# Side-chain changes in a minibinder against a Pseudomonas DksA-domain protein

The target was the DnaK suppressor protein DksA N-terminal domain-containing protein from Pseudomonas.

Target sequence: MTKEELLAMPAADYMNDVQLAFFRNLLLARLEELHVHYRDGKVQLESLENAADPADQAGVEEQRMFLGRSLQRDAAAIQEVKVALNDMESSYGFSVLTGEPIGLERLLVCPTAMYTVDEQNRRERHQLHLARTA

Starting minibinder (90 residues), the first reference: HLDSEEFEEALDKMEETFKKELKKHEKKHKKHHKHHGKHGKEKHEEHKKALQKAFEDLQEAMEKARKNGKGNISELFKALREFYRVLQKQ

Predicted complex (target, then binder):
Amino acid sequence: MTKEELLAMPAADYMNDVQLAFFRNLLLARLEELHVHYRDGKVQLESLENAADPADQAGVEEQRMFLGRSLQRDAAAIQEVKVALNDMESSYGFSVLTGEPIGLERLLVCPTAMYTVDEQNRRERHQLHLARTA
Amino acid sequence: HLDSEEFEEALDKMEETFKKELKKHEKKHKKHHKHHGKHGKEKHEEHKKALQKAFEDLQEAMEKARKNGKGNISELFKALREFYRVLQKQ
């Protein structure tokens, strides 16, 4: 099924078995990509060699820190995908805050999203507490 | 990731959202109430009964979630999914 075919489905079909299968397959492909990226990053980190020259060693330490943060990001992303896959039989596609549909277009861009765009924007703009959102 | 107070607030917001969607749907049906035929009237009554059933099931799932907390989230969102499916059929 293509992205265009998914978006053409009726509104009442939102997160039916067909749509859930589409996103499940998308998430499984993403999970495999993340596992490969994580594994490659671990190999690179484990293969770093210390240098005798202090300037070269500073570059090695900088790369070590960069790879470490990359692995942390990969691990967090892997967990987000696993949570979304576990939610396929329950909340996937719906806001955990309001129960509103997140929407197909948002999930195609961010398949692990748990909030609508409006909810995410409000969370990022906490200090304003806009009264007109009541 | 939500504590118990935040979870209760989310359930309250969900309930308000569902009631608003029901009222909006009822107003929409009144505007399109120009069907003059036994078949059109029967279809509206069947849909109304299905939506009422889905809403009642959702309310029951919400009551269970209030008592048991996050342990009933799967059941809650299954009922929520069914509610939106029925709501969107027209």

All structures and effects on binding described here were computed from models of the complex, not measured.

## 1. M14Q

M14Q, in binder helix 1, was predicted to be severely damaging. The methionine had rested against target T98 and G99, whereas the glutamine mutant could not be placed reliably on the target. A polar amide was probably a poor substitute for a nonpolar side chain lying so close to this target loop.

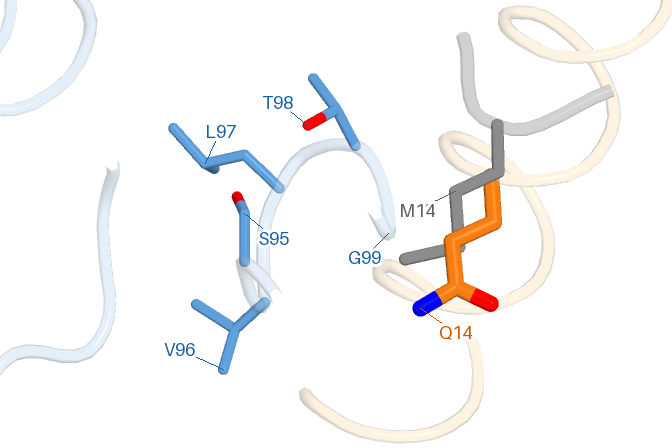
Binder change M14Q beside target S95 to G99, with the old side chain in gray, the new one in orange and target residues in blue. Each close-up shows one of several predicted models, with close polar atoms joined by dashes; only those that persist from model to model count as bonds in the text.

## 2. Y84L

Y84L, in helix 3, gave a much poorer predicted binder. The tyrosine had packed against target F94 and P101, and without it the binding mode became uncertain. Leucine is hydrophobic but lacks the flat ring that often pairs well with phenylalanine and proline.

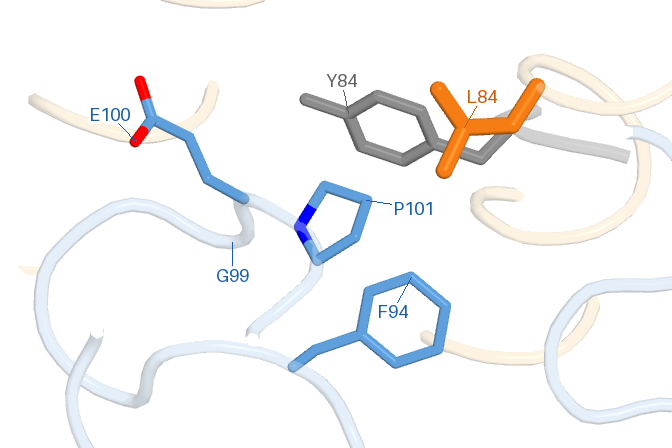
Binder change Y84L with target F94, G99, E100 and P101.

## 3. R81L

The helix 3 change R81L was also predicted to be highly damaging. Arginine had lain against target F94, and the mutant yielded no dependable complex. The long arginine side chain, with its flat, charged tip, may have offered reach and polar interactions that leucine could not.

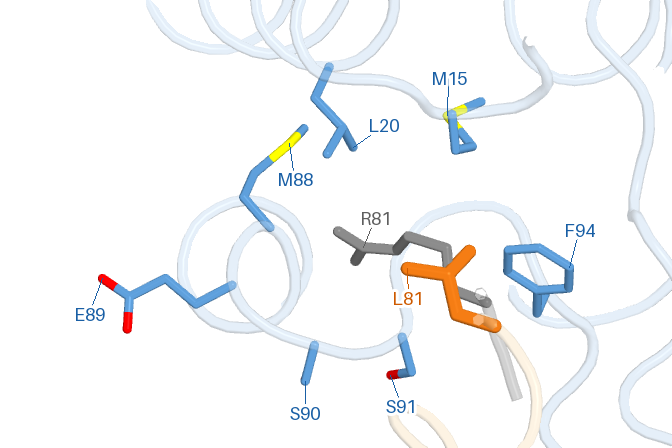
Binder change R81L with target M15, L20, M88 to S91 and F94.

## 4. F77M

With F77M, in helix 3, the design was a far poorer predicted binder. Phenylalanine had covered target S90, S91 and F94, but no convincing arrangement emerged with methionine. This suggested that a rigid ring suited the site better than a flexible chain.

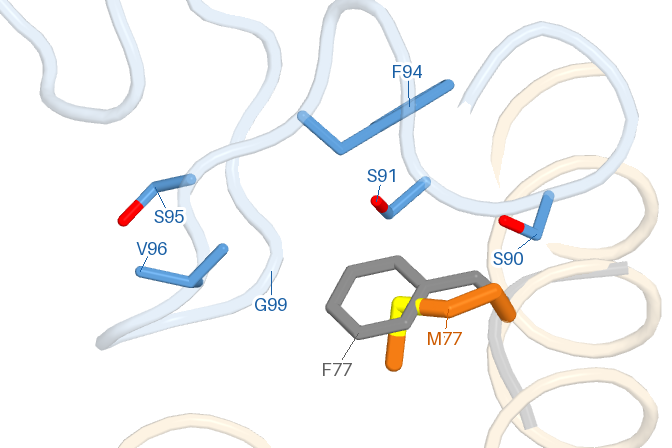
Binder change F77M, laid onto the earlier design's pose, with target S90, S91 and F94.

## 5. F77Y

F77Y was predicted to be advantageous, and this mutant became the reference. Tyrosine kept the contacts with target S90 and S91, though not with F94. Elsewhere, binder S74 gained a hydrogen bond to the backbone of target E89, and binder E21 came near the like-charged target E100. A ring with a polar hydroxyl plausibly suited the two serines while preserving the shape that methionine had lacked.

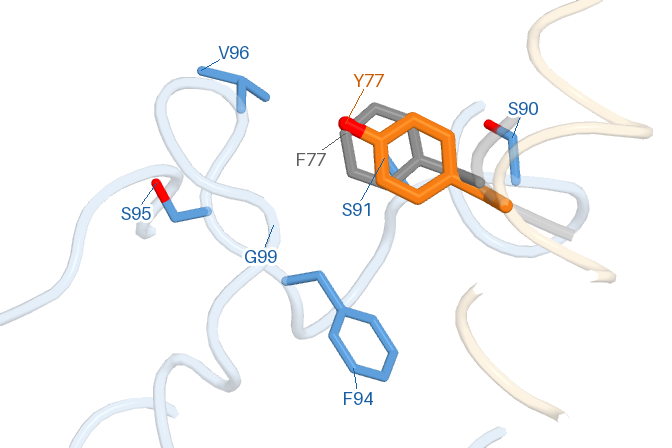
Binder change F77Y with target S90, S91 and F94.

## 6. R85N

R85N, in helix 3, made a poorer predicted binder than the new reference. Arginine had only grazed target A12, and asparagine made similarly faint contact with target A12, D13 and Y14. These marginal contacts did not explain the decline.

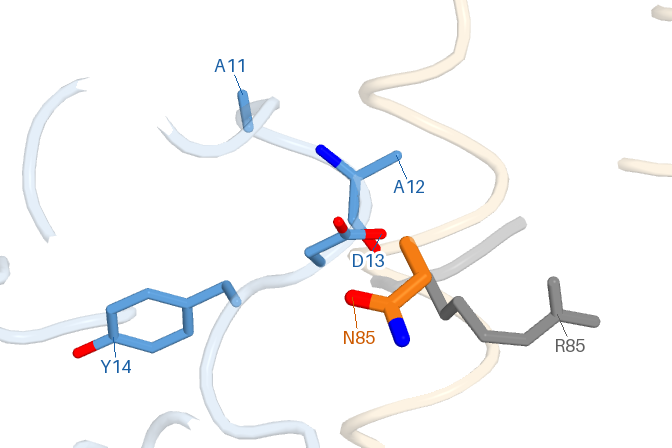
Binder change R85N with target A11 to Y14.

## 7. K13I

In helix 1, K13I was predicted to be tolerated, with no clear gain, and was not retained. Isoleucine settled against target L97 and T98, which lysine had merely brushed, and binder M14 also reached target L97. Closer packing here was therefore not enough to improve the prediction.

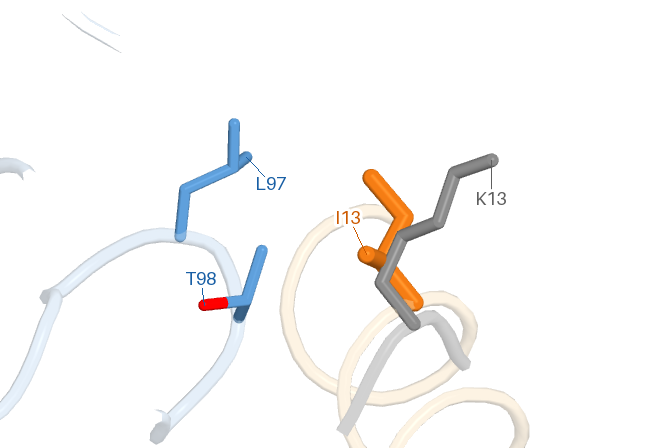
Binder change K13I with target L97 and T98.

## 8. Y84I

Y84I was predicted to be severely damaging. The binder tyrosine's contacts with target F94 and P101 gave way to an ill-defined complex, as they had with leucine. The two aliphatic replacements together implied that hydrophobicity alone could not stand in for the tyrosine's ring, length or hydroxyl.

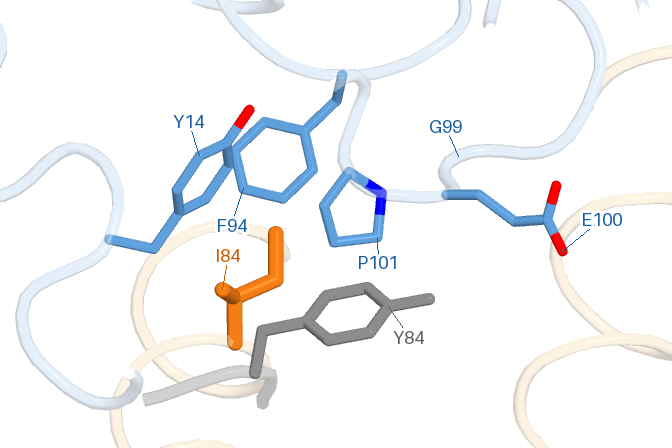
Binder change Y84I, laid onto the earlier design's pose, with target F94, G99 and P101.

## 9. T17H

The helix 1 mutant T17H was a poorer predicted binder. Histidine lay against target E100 just as threonine had, and binder E21 was no longer close to that like charge. Neither observation accounted for the result, although the bulkier ring may have fitted less comfortably.

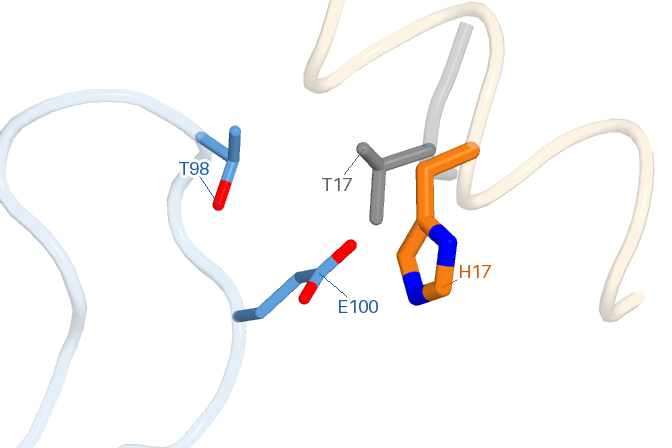
Binder change T17H with target T98 and E100.

## 10. A10M

A10M, in helix 1, was predicted to be damaging. Alanine had contacted target L97, and methionine extended this to target V96. The broader contact did not help, perhaps because a small side chain allowed the helix to sit more snugly against the target loop.

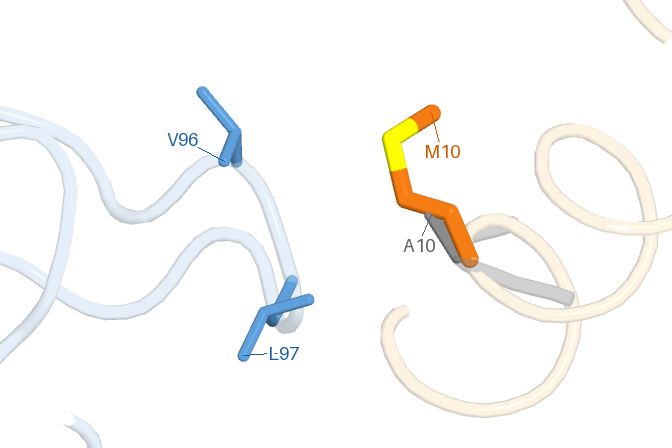
Binder change A10M with target V96 and L97.

## 11. Q88F

Q88F, near the end of helix 3, produced a better predicted binder and joined F77Y in the reference. Phenylalanine kept the glutamine's contacts with target A11 and A12 and added target P101, while binder Y84 gained a hydrogen bond to the backbone of target G99. The ring appeared to bridge a nonpolar patch formed by two stretches of the target that are distant in sequence.

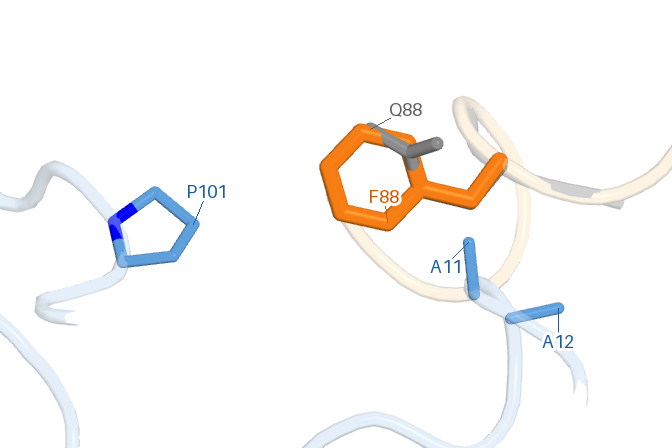
Binder change Q88F with target A11, A12 and P101.

## 12. M14Q

M14Q, now made alongside F77Y and Q88F, was predicted to be damaging. Glutamine preserved the methionine's packing against target T98 and G99 and formed a hydrogen bond to the backbone of target V96, but the bond from binder Y84 to target G99 disappeared. The new polar interaction apparently did not compensate for giving up a nonpolar side chain.

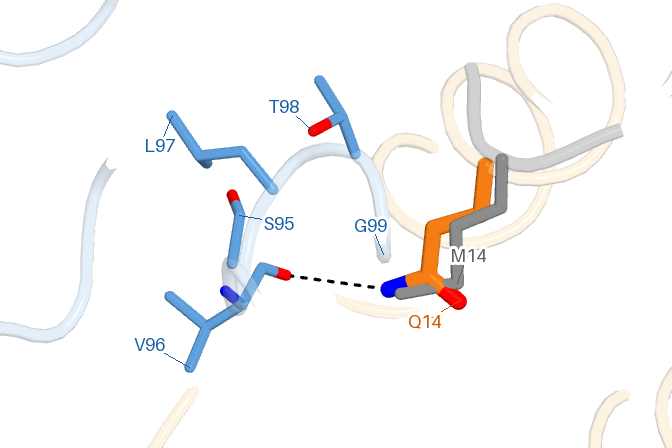
Binder change M14Q with target S95 to G99.

## 13. H1W

At the binder's N-terminal loop, H1W gave a poorer predicted binder. Histidine had touched target V83 and M114, whereas tryptophan lay against target V96 instead. The larger ring may not have fitted the original site.

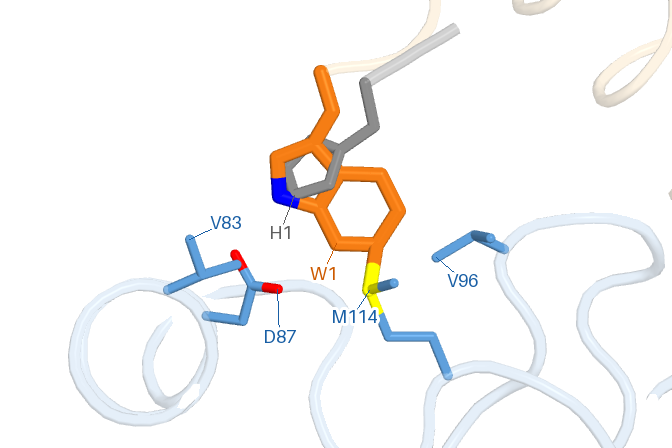
Binder change H1W with target V83, D87, V96 and M114.

## 14. M14S

M14S was predicted to be damaging. The binder adopted a different pose, in which serine hydrogen-bonded to target E61 and the methionine's contacts with target T98 and G99 were gone. Together with the glutamine mutants, this suggested that nonpolar bulk at binder position 14 helped to seat helix 1.

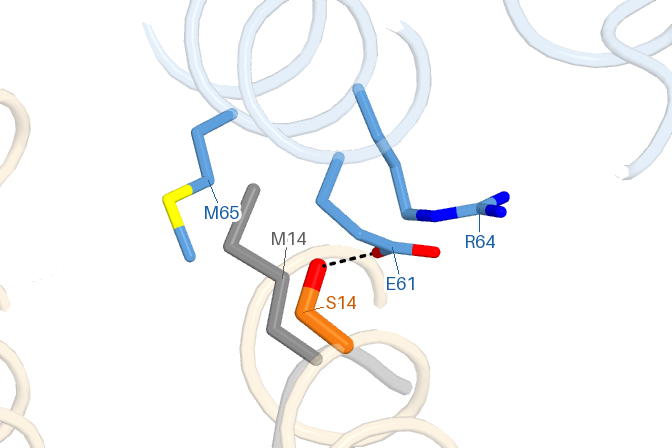
Binder change M14S, with the old binder laid onto the new pose, beside target E61, R64 and M65.

## 15. K13L

The K13L mutant was neither a better nor a poorer predicted binder, and the reference was kept. Like lysine, leucine only skimmed target L97 and T98. The hydrogen bond from binder Y84 to target G99 was lost at no evident cost, suggesting that this bond was not decisive by itself.

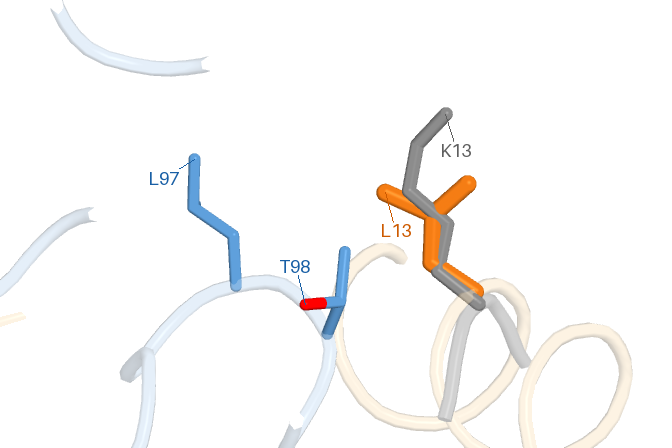
Binder change K13L with target L97 and T98.

## 16. R85Q

R85Q resulted in a poorer predicted binder. Arginine had packed against target A12 in this reference, whereas glutamine hydrogen-bonded to the backbone of target Y14. Binder Y77, R81 and F88 gained contacts with target F94, M15 and Y14, respectively, and binder Y84 lost its bond to target G99. These shifts offered no clear explanation. Both amide replacements at position 85 removed a positive charge, which may have been useful near acidic target residues such as D13.

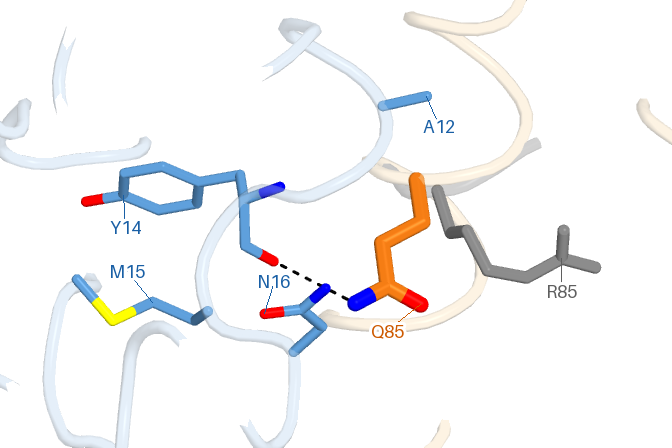
Binder change R85Q with target A12, Y14, M15 and N16.

## 17. E21R

E21R, in helix 1, was predicted to be advantageous and was carried into the reference. Glutamate had made no consistent contact with the target, but arginine formed a salt bridge with target E100. Binder T17 also gained a hydrogen bond to the backbone of target T98, while binder L80 lost contact with target G99. Placing an opposite charge beside the target glutamate was the likeliest source of the gain.

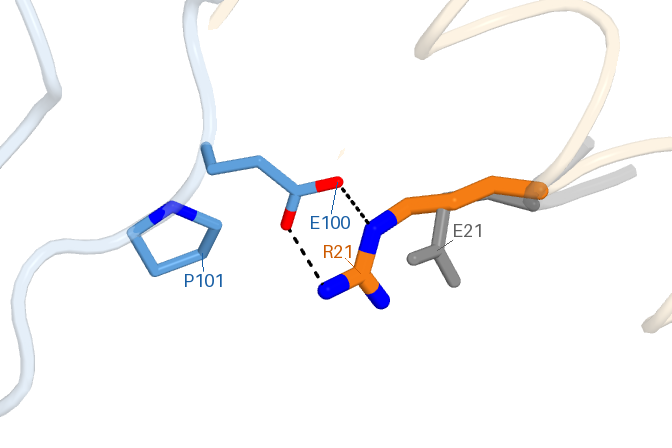
Binder change E21R with target E100 and P101.

## Resulting design and target preferences

The best design combined F77Y, Q88F and E21R. It was a far better predicted binder than the starting design, and its interface was modelled with confidence.

Its sequence: HLDSEEFEEALDKMEETFKKRLKKHEKKHKKHHKHHGKHGKEKHEEHKKALQKAFEDLQEAMEKARKNGKGNISELYKALREFYRVLFKQ

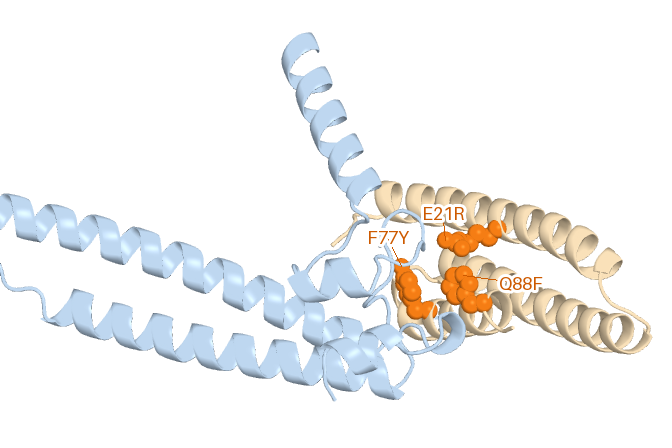
The whole final complex, with the target in pale blue, the binder in pale orange and the side chains from E21R, F77Y and Q88F as orange spheres.

The predictions favored a binder that laid helices 1 and 3 over the target segment from S90 to P101. On helix 3, they favored aromatic side chains: binder Y77 against target S90 and S91, binder Y84 against target F94, G99 and P101, and binder F88 across target A11, A12 and P101. Binder L80 and R81 also met target F94, and in the best design R81 hydrogen-bonded to the backbone of target M88 and S90. On helix 1, they favored a small residue at position 10 beside target L97, methionine at 14 over target T98 and G99, threonine at 17, and a positive charge at 21 facing target E100. Binder position 13 accepted lysine, isoleucine or leucine.

The predictions disfavored non-aromatic replacements at binder positions 77 and 84, polar residues at 14, bulkier residues at 1, 10 and 17, and removal of the arginines at 81 and 85, even where the replacement made additional contacts.